The binder, a nanobody, covered a surface of helices, strands and loops on a DUF1801 domain-containing protein from Flavobacteriales. One part of that surface was rich in acidic side chains and lay under CDR2, while a largely hydrophobic part lay under CDR3.

Target sequence: MNFELEKQWRALQKKLGEKIGETPEINSILFVIGLQELNIEFNKLTKDQKVEVMHIGLCVIFTPQGYYKPIGRDQDGWIHFDTVKKFPKLDADEQEEIIKEAIVEYYEA

Starting nanobody: QLQLVESGGGLVQAGGSMRLSCAASRNIAGIQVGWHRQAPGKQRELVAKILIDRTYYADSVKGRFTISRDNTKNTVYLQMNSLKVEDTAVYYCAAFELLSLGSYWGQGTQVTVSS

Predicted complex (target, then binder):
Amino acid sequence: MNFELEKQWRALQKKLGEKIGETPEINSILFVIGLQELNIEFNKLTKDQKVEVMHIGLCVIFTPQGYYKPIGRDQDGWIHFDTVKKFPKLDADEQEEIIKEAIVEYYEA
Amino acid sequence: QLQLVESGGGLVQAGGSMRLSCAASRNIAGIQVGWHRQAPGKQRELVAKILIDRTYYADSVKGRFTISRDNTKNTVYLQMNSLKVEDTAVYYCAAFELLSLGSYWGQGTQVTVSS
């Protein structure tokens, strides 16, 4: 357990929760990051498109660490990424931790 | 764990067509699946990818290749038309599972385009 990361994470959740009106979890934050990258309105998205937006958010937070690179936009203006390097084998707790770290770094940059 | 098995490769004349299949060992709904290729002496490159119904194509294959999926068969297809000698490569199916950060690759299938 990384206590400094947990402290940073809770502080970020509280700060974002004040703006959103509820305490967000990882999936909600990834979705918000993806929306910001696409600069689109939330209320026009299908449930399938919300999954696509979350995926974009994941790629965005891991781009500075070299896991992904943007490769262009499709005809609807949606950005696409390609894998640059493979993540190491991670268990569920490690997956969550590395995602939280990347999100915290995203908001601190 | 997700296993991917490619099929459909082989020898084809330039201008011809070929369809590759990527069979997955479990449900691929909501999983991003793509085709990459590696020609001799070159780095592996993305050819096409699909997530749900959103697709992306490399510039070198736009208008000639079509990626599609059949979730009832857990299979992703690459329809390759107007094939060129430079399309000769080993084609790999790859999948990425959201949040687990896991990536899965097939063993590859050879496509050889003769003039």

All structures and outcomes here were computed, and none was confirmed by experiment. Residues are numbered sequentially along each chain, without an antibody numbering scheme. Edits were always to the binder, and each variant was compared with its parent, the best design up to that point.

The first variant, F96Y, added a hydroxyl to a CDR3 ring that rested against target H55, L58 and Y68. The edit was predicted to strengthen binding and was carried forward. The tyrosine left those partners for target T83, while binder I52 picked up target E52 and binder L98 traded target L58 for V51. The benefit may have come from this wider resettling, since no single contact clearly explained it.

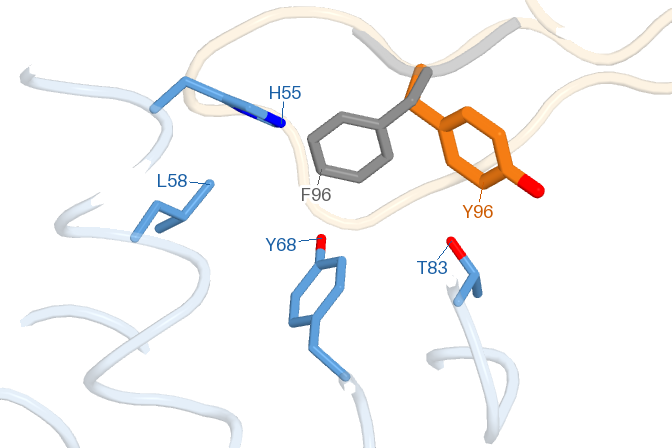
The F96Y edit is shown with target H55, L58, Y68 and T83, with the old side chain in gray, the new one in orange and target residues in blue. Each close-up shows one of several predicted models, with close polar atoms joined by dashes; the description keeps to bonds found in a majority of the models.

L51F and L101Y replaced two leucines with aromatic residues. In CDR2, L51 had touched target E52 and H55, and in CDR3, L101 had sat in a pocket formed by target L58, F62, F87, Q95, I98 and I99. Together the edits were expected to hurt. The nanobody could not be placed reliably on the target, so its new contacts were unknown. Either ring may have been a poor fit where a leucine had been.

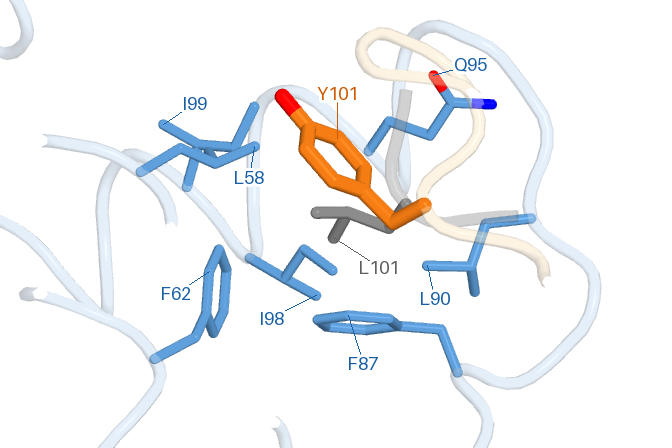
L101Y is shown among target L58, F62, F87, Q95 and I99.

The next variant combined R54L with Y96N. Binder R54, in CDR2, had formed salt bridges with target E52, D74 and D76 and leaned on W78 and H80, while binder Y96 had touched target T83. This pair was predicted to impair binding severely, and no dependable model of the complex emerged. Leucine cannot pair with carboxylates, which offered a likely reason, although losing the ring at 96 may also have mattered.

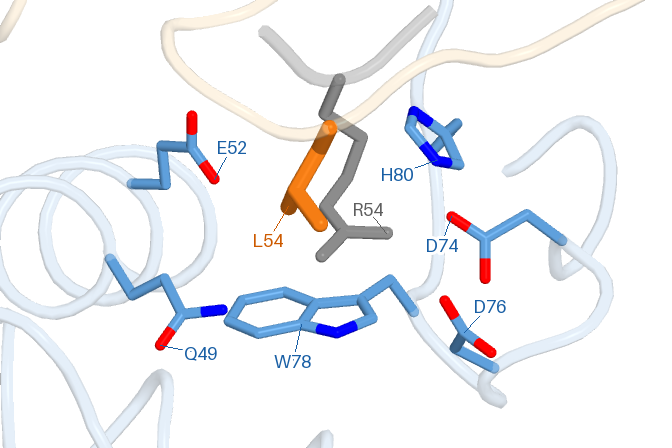
R54L appears beside target E52, D74, D76, W78 and H80.

D53G removed a CDR2 carboxylate that lay near the like-charged target E52, and Y96F took the hydroxyl off the ring touching target T83. The combination was predicted to diminish binding. The glycine only grazed target E52, the phenylalanine found no steady partner, and binder K49 lost its hydrogen bond to the backbone of target F81. Any relief of charge repulsion was apparently outweighed, perhaps by a looser loop or by the lost contacts.

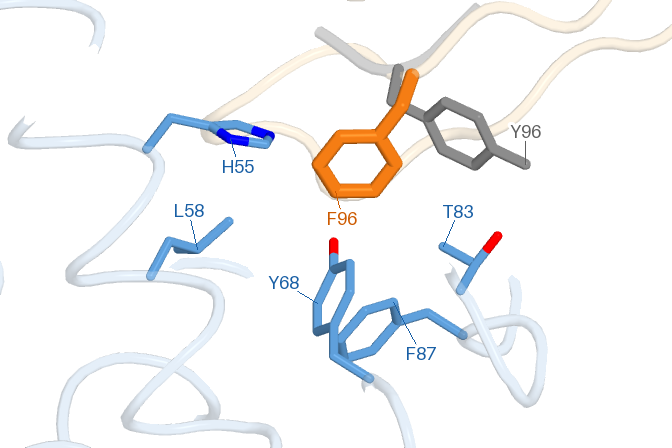
Y96F is drawn with target H55, L58, Y68, T83 and F87.

I52N put a polar amide in place of a CDR2 side chain that had lain against target D48, V51 and E52, and it came with L101Y at the pocket around target F62 and F87. Binding was predicted to weaken greatly. The modelled placement was too uncertain to give contacts. Asparagine may have been a poor cover for target V51, and the tyrosine hydroxyl may have been costly to bury, but the two effects could not be separated.

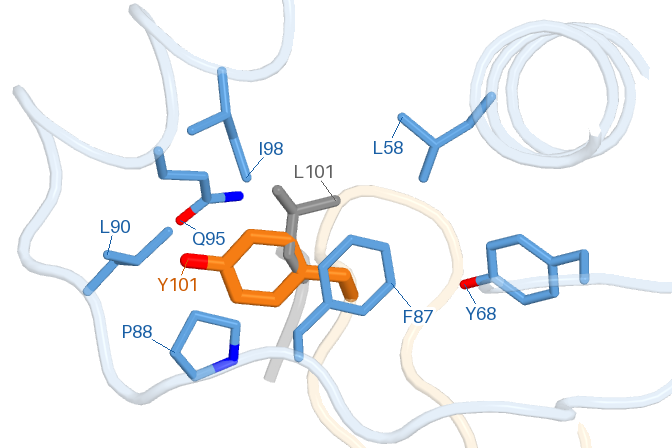
L101Y is shown with target L58, Y68, F87, L90, Q95 and I98.

R54N exchanged the arginine bridging three target acids for a short neutral residue, while L99M altered a CDR3 leucine that only brushed target N27, L30, L58 and I99. These edits were expected to hurt badly, and they left the binding mode unresolved. Asparagine can donate hydrogen bonds but has neither the reach nor the charge of arginine, which made it the likelier cause.

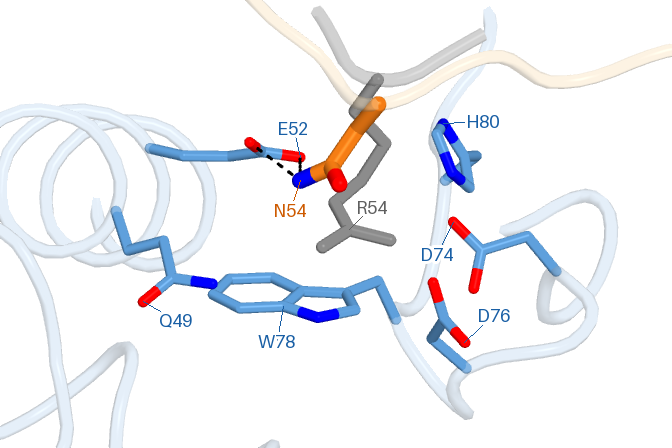
R54N is seen near target E52, D74, D76, W78 and H80.

In another variant, R54Y replaced the same salt-bridging arginine, and L98H replaced a CDR3 leucine in contact with target V51 and H55. The pair was predicted to diminish binding sharply. No trustworthy structure resulted. A tyrosine could in principle lie against target W78 and H80, but it would leave the acids without a countercharge, and the more polar residue at 98 may have added to the cost.

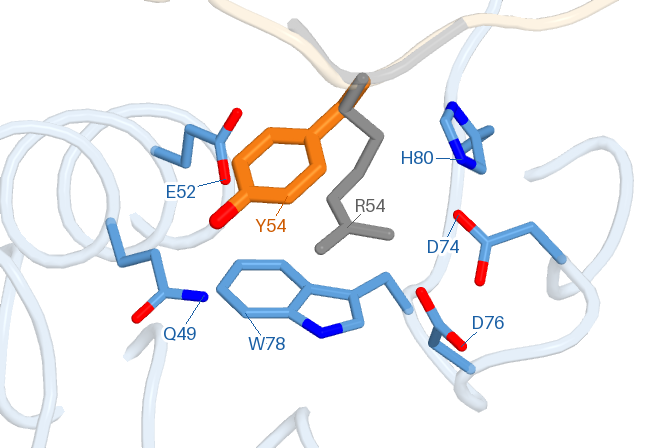
R54Y, with the variant laid onto the parent's pose, is shown with target E52, D74, D76, W78 and H80.

Y56S was made alone. This CDR2 tyrosine had rested on target I71 and H80 and formed a hydrogen bond to the I71 backbone. The single edit was predicted to impair binding heavily, and the nanobody's position became uncertain. Serine retained a hydroxyl, but was probably too short to deliver it to the same place and had no ring to cover the strand surface.

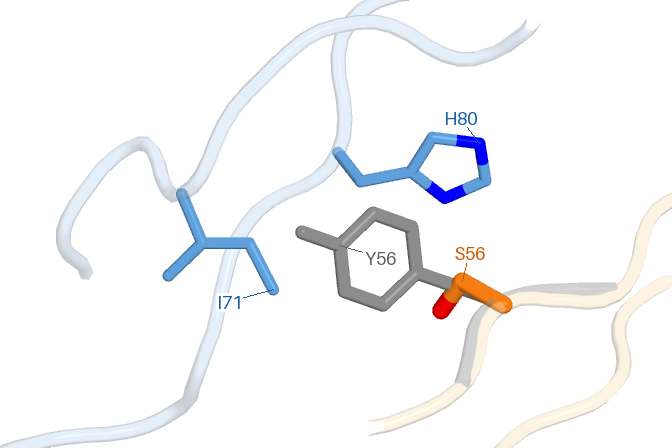
Y56S, with the variant superimposed on the parent's pose, is shown beside target I71 and H80.

Q32R changed a CDR1 glutamine that was hydrogen-bonded to target H55, and Y56I changed the tyrosine on target I71 and H80. Together they were predicted to weaken binding by a wide margin. No contacts could be assigned with confidence. Hydrophobic character alone may have been insufficient at 56, though the arginine could also have disturbed the bond to target H55.

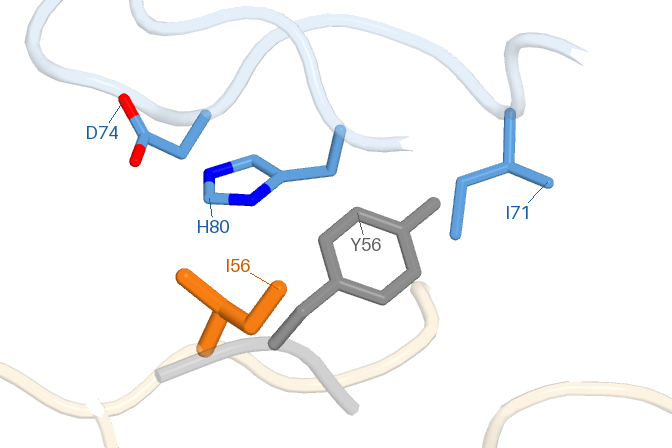
Y56I appears with target I71, D74 and H80.

L98I and L101F kept two CDR3 positions hydrophobic, the first facing target V51 and H55 and the second occupying the pocket around target F62 and F87. Predicted binding was essentially unchanged, and the parent was retained. The isoleucine kept the same partners, while the phenylalanine added target L90 but lost the backbone hydrogen bond from 101 to target Q95. The pocket thus seemed able to hold a ring, suggesting that the L101Y variants suffered from the hydroxyl or from their accompanying edits.

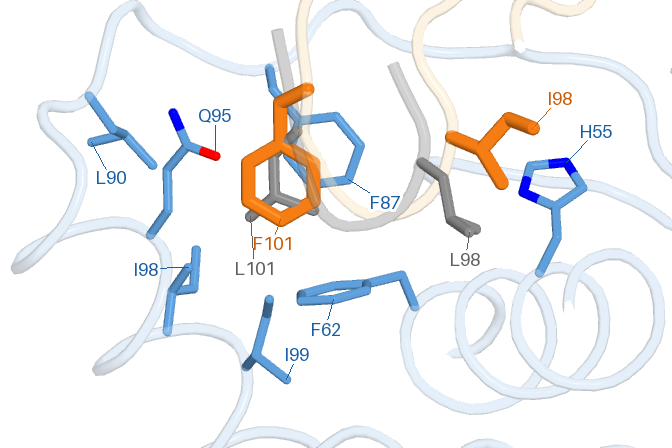
L101F and L98I are drawn with target H55, F62, F87, L90, Q95, I98 and I99.

R54V, on its own, put a small branched side chain in place of the arginine that reached target E52, D74 and D76. It was expected to hurt greatly, and the complex could not be modelled with any certainty. Here the loss belonged to position 54 alone, supporting the inference that the missing charge and reach also harmed the leucine, asparagine and tyrosine variants.

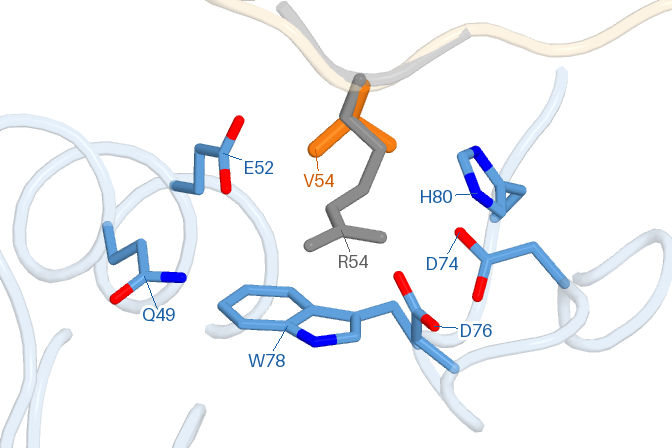
R54V, with the variant overlaid on the parent's pose, is shown near target E52, D74, D76, W78 and H80.

Y56P substituted proline for the tyrosine lying on target I71 and H80. This edit was predicted to diminish binding steeply and gave no reliable placement. Like serine and isoleucine, proline could not supply a ring with a hydroxyl at its tip, and it may also have distorted the binder's backbone.

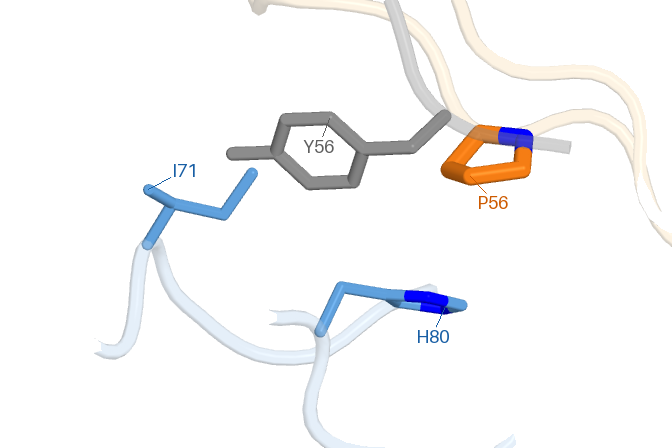
Y56P is shown next to target I71 and H80.

I52L moved the branch point of the side chain touching target D48, V51 and E52, and L98F enlarged the one touching target V51 and H55. The pair was predicted to boost binding, and this variant became the parent. Binder L52 kept target D48 and V51, while F98 spread across target L30, M54, H55 and L58, and binder L99 settled against target I99. Broader hydrophobic coverage by the ring was a plausible reason, though neither edit was tested alone. Binder D53 now lay close to another like charge, target D48.

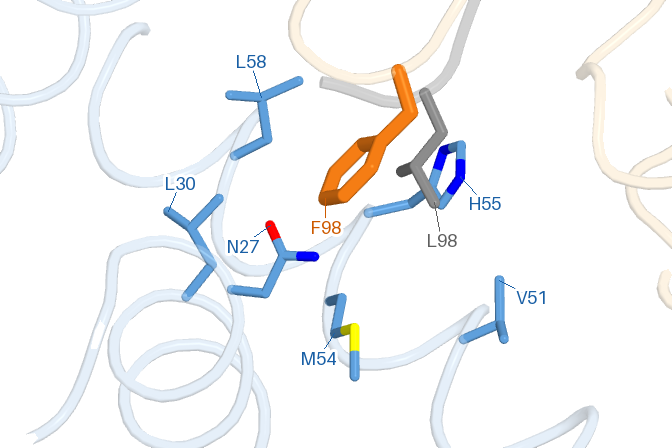
L98F is seen among target L30, V51, M54, H55 and L58.

F98M and L99G then replaced the ring spanning target L30, M54, H55 and L58 and the leucine on target I99. They were predicted to impair binding substantially. Methionine reached only target V51 and H55, glycine made just glancing contacts, and binder L51 lost touch with target H55. The loop probably buried less hydrophobic surface and may have become more flexible.

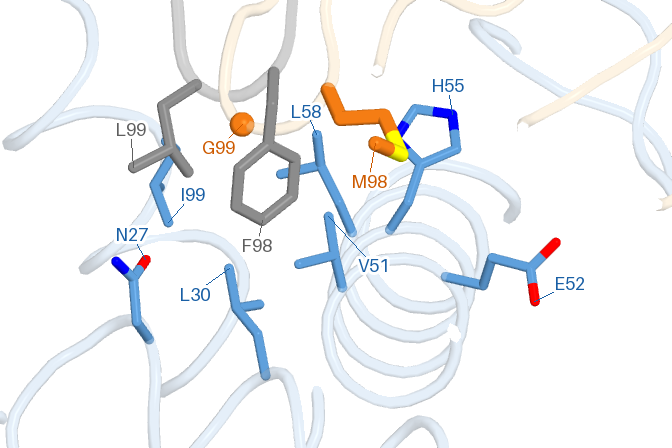
F98M and L99G are shown with target L30, V51, H55, L58 and I99.

D53K reversed the charge next to target D48, and Y96F restored phenylalanine where tyrosine had touched target T83. This combination was predicted to improve binding, and both edits were carried forward. Binder K53 formed a salt bridge with target D48, F96 met target Y68, and the backbone of binder R54 gained a hydrogen bond to target E52. Turning repulsion into attraction was the most natural explanation, since tyrosine had been preferred at 96 when tested alone. That preference could have shifted, however, with F98 nearby.

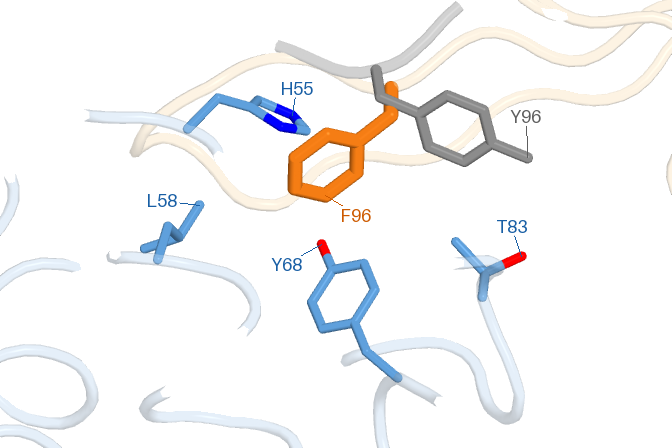
Y96F appears beside target H55, L58, Y68 and T83.

I31F enlarged a CDR1 residue that had no consistent target contact, and L99G removed the side chain resting on target I99. The variant was expected to hurt binding considerably. Binder F31 still found no stable partner, and although the G99 backbone bonded to target Q95, CDR2 lost the K53 salt bridge and the hydrogen bond from K49 to target H80. Both variants containing L99G fared poorly, hinting that this leucine helped seat the binder, but the edit was never isolated.

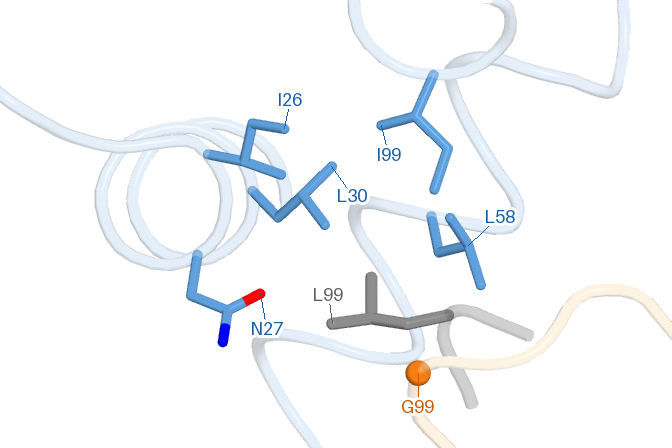
L99G is drawn with target I26, N27, L30, L58 and I99.

L52A and K53G trimmed two CDR2 neighbours, the leucine against target D48 and V51 and the lysine paired with D48. They were predicted to weaken binding, so the parent stood. The alanine touched target D48 and E52 but no longer V51, and the glycine made a backbone hydrogen bond to target E52. That bond apparently did not repay the lost salt bridge and hydrophobic contact.

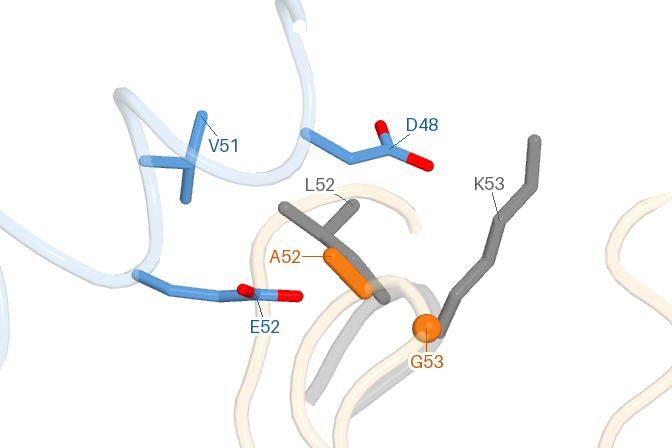
L52A and K53G are shown with target D48, V51 and E52.

The best design overall was the variant made by D53K and Y96F. With position 96 back at phenylalanine, it differed from the start by I52L, D53K and L98F, and it was predicted to bind far more strongly, through a confidently modelled interface.

Final nanobody: QLQLVESGGGLVQAGGSMRLSCAASRNIAGIQVGWHRQAPGKQRELVAKILLKRTYYADSVKGRFTISRDNTKNTVYLQMNSLKVEDTAVYYCAAFEFLSLGSYWGQGTQVTVSS

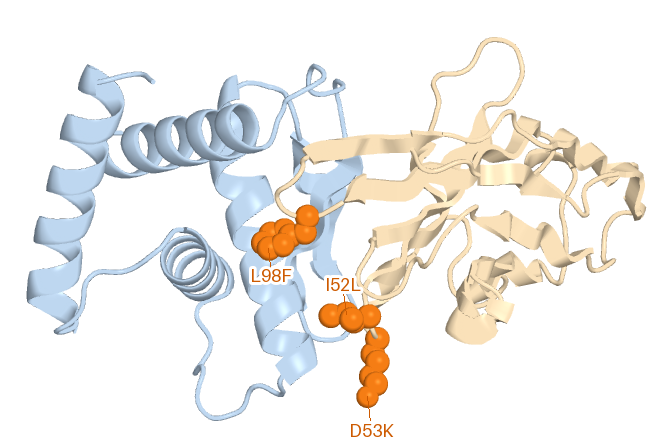
The whole final complex is shown with the target in pale blue, the binder in pale orange and the side chains that differ from the start as orange spheres.

The predictions favored a positively charged CDR2 anchored by R54 and Y56, the two positions where single edits caused large losses. Arginine at 54 engaged target E52, D74 and D76, and tyrosine at 56 covered target I71 and H80 while bonding to the backbone. With less direct support, they also favored lysine at 53 opposite target D48 and a sizeable aliphatic residue at 52 over target V51.

In CDR3, the predictions favored hydrophobic bulk: phenylalanine at 98 across target L30, M54, H55 and L58, leucine at 99, and leucine or possibly phenylalanine at 101 in the pocket by target F62 and F87. Position 96 accepted phenylalanine or tyrosine, depending on the accompanying edits. The clearest thing to avoid was replacing R54 or Y56. On the evidence of paired edits, the predictions also argued against glycine at 53 or 99 and against polar groups at 52, 98 or 101.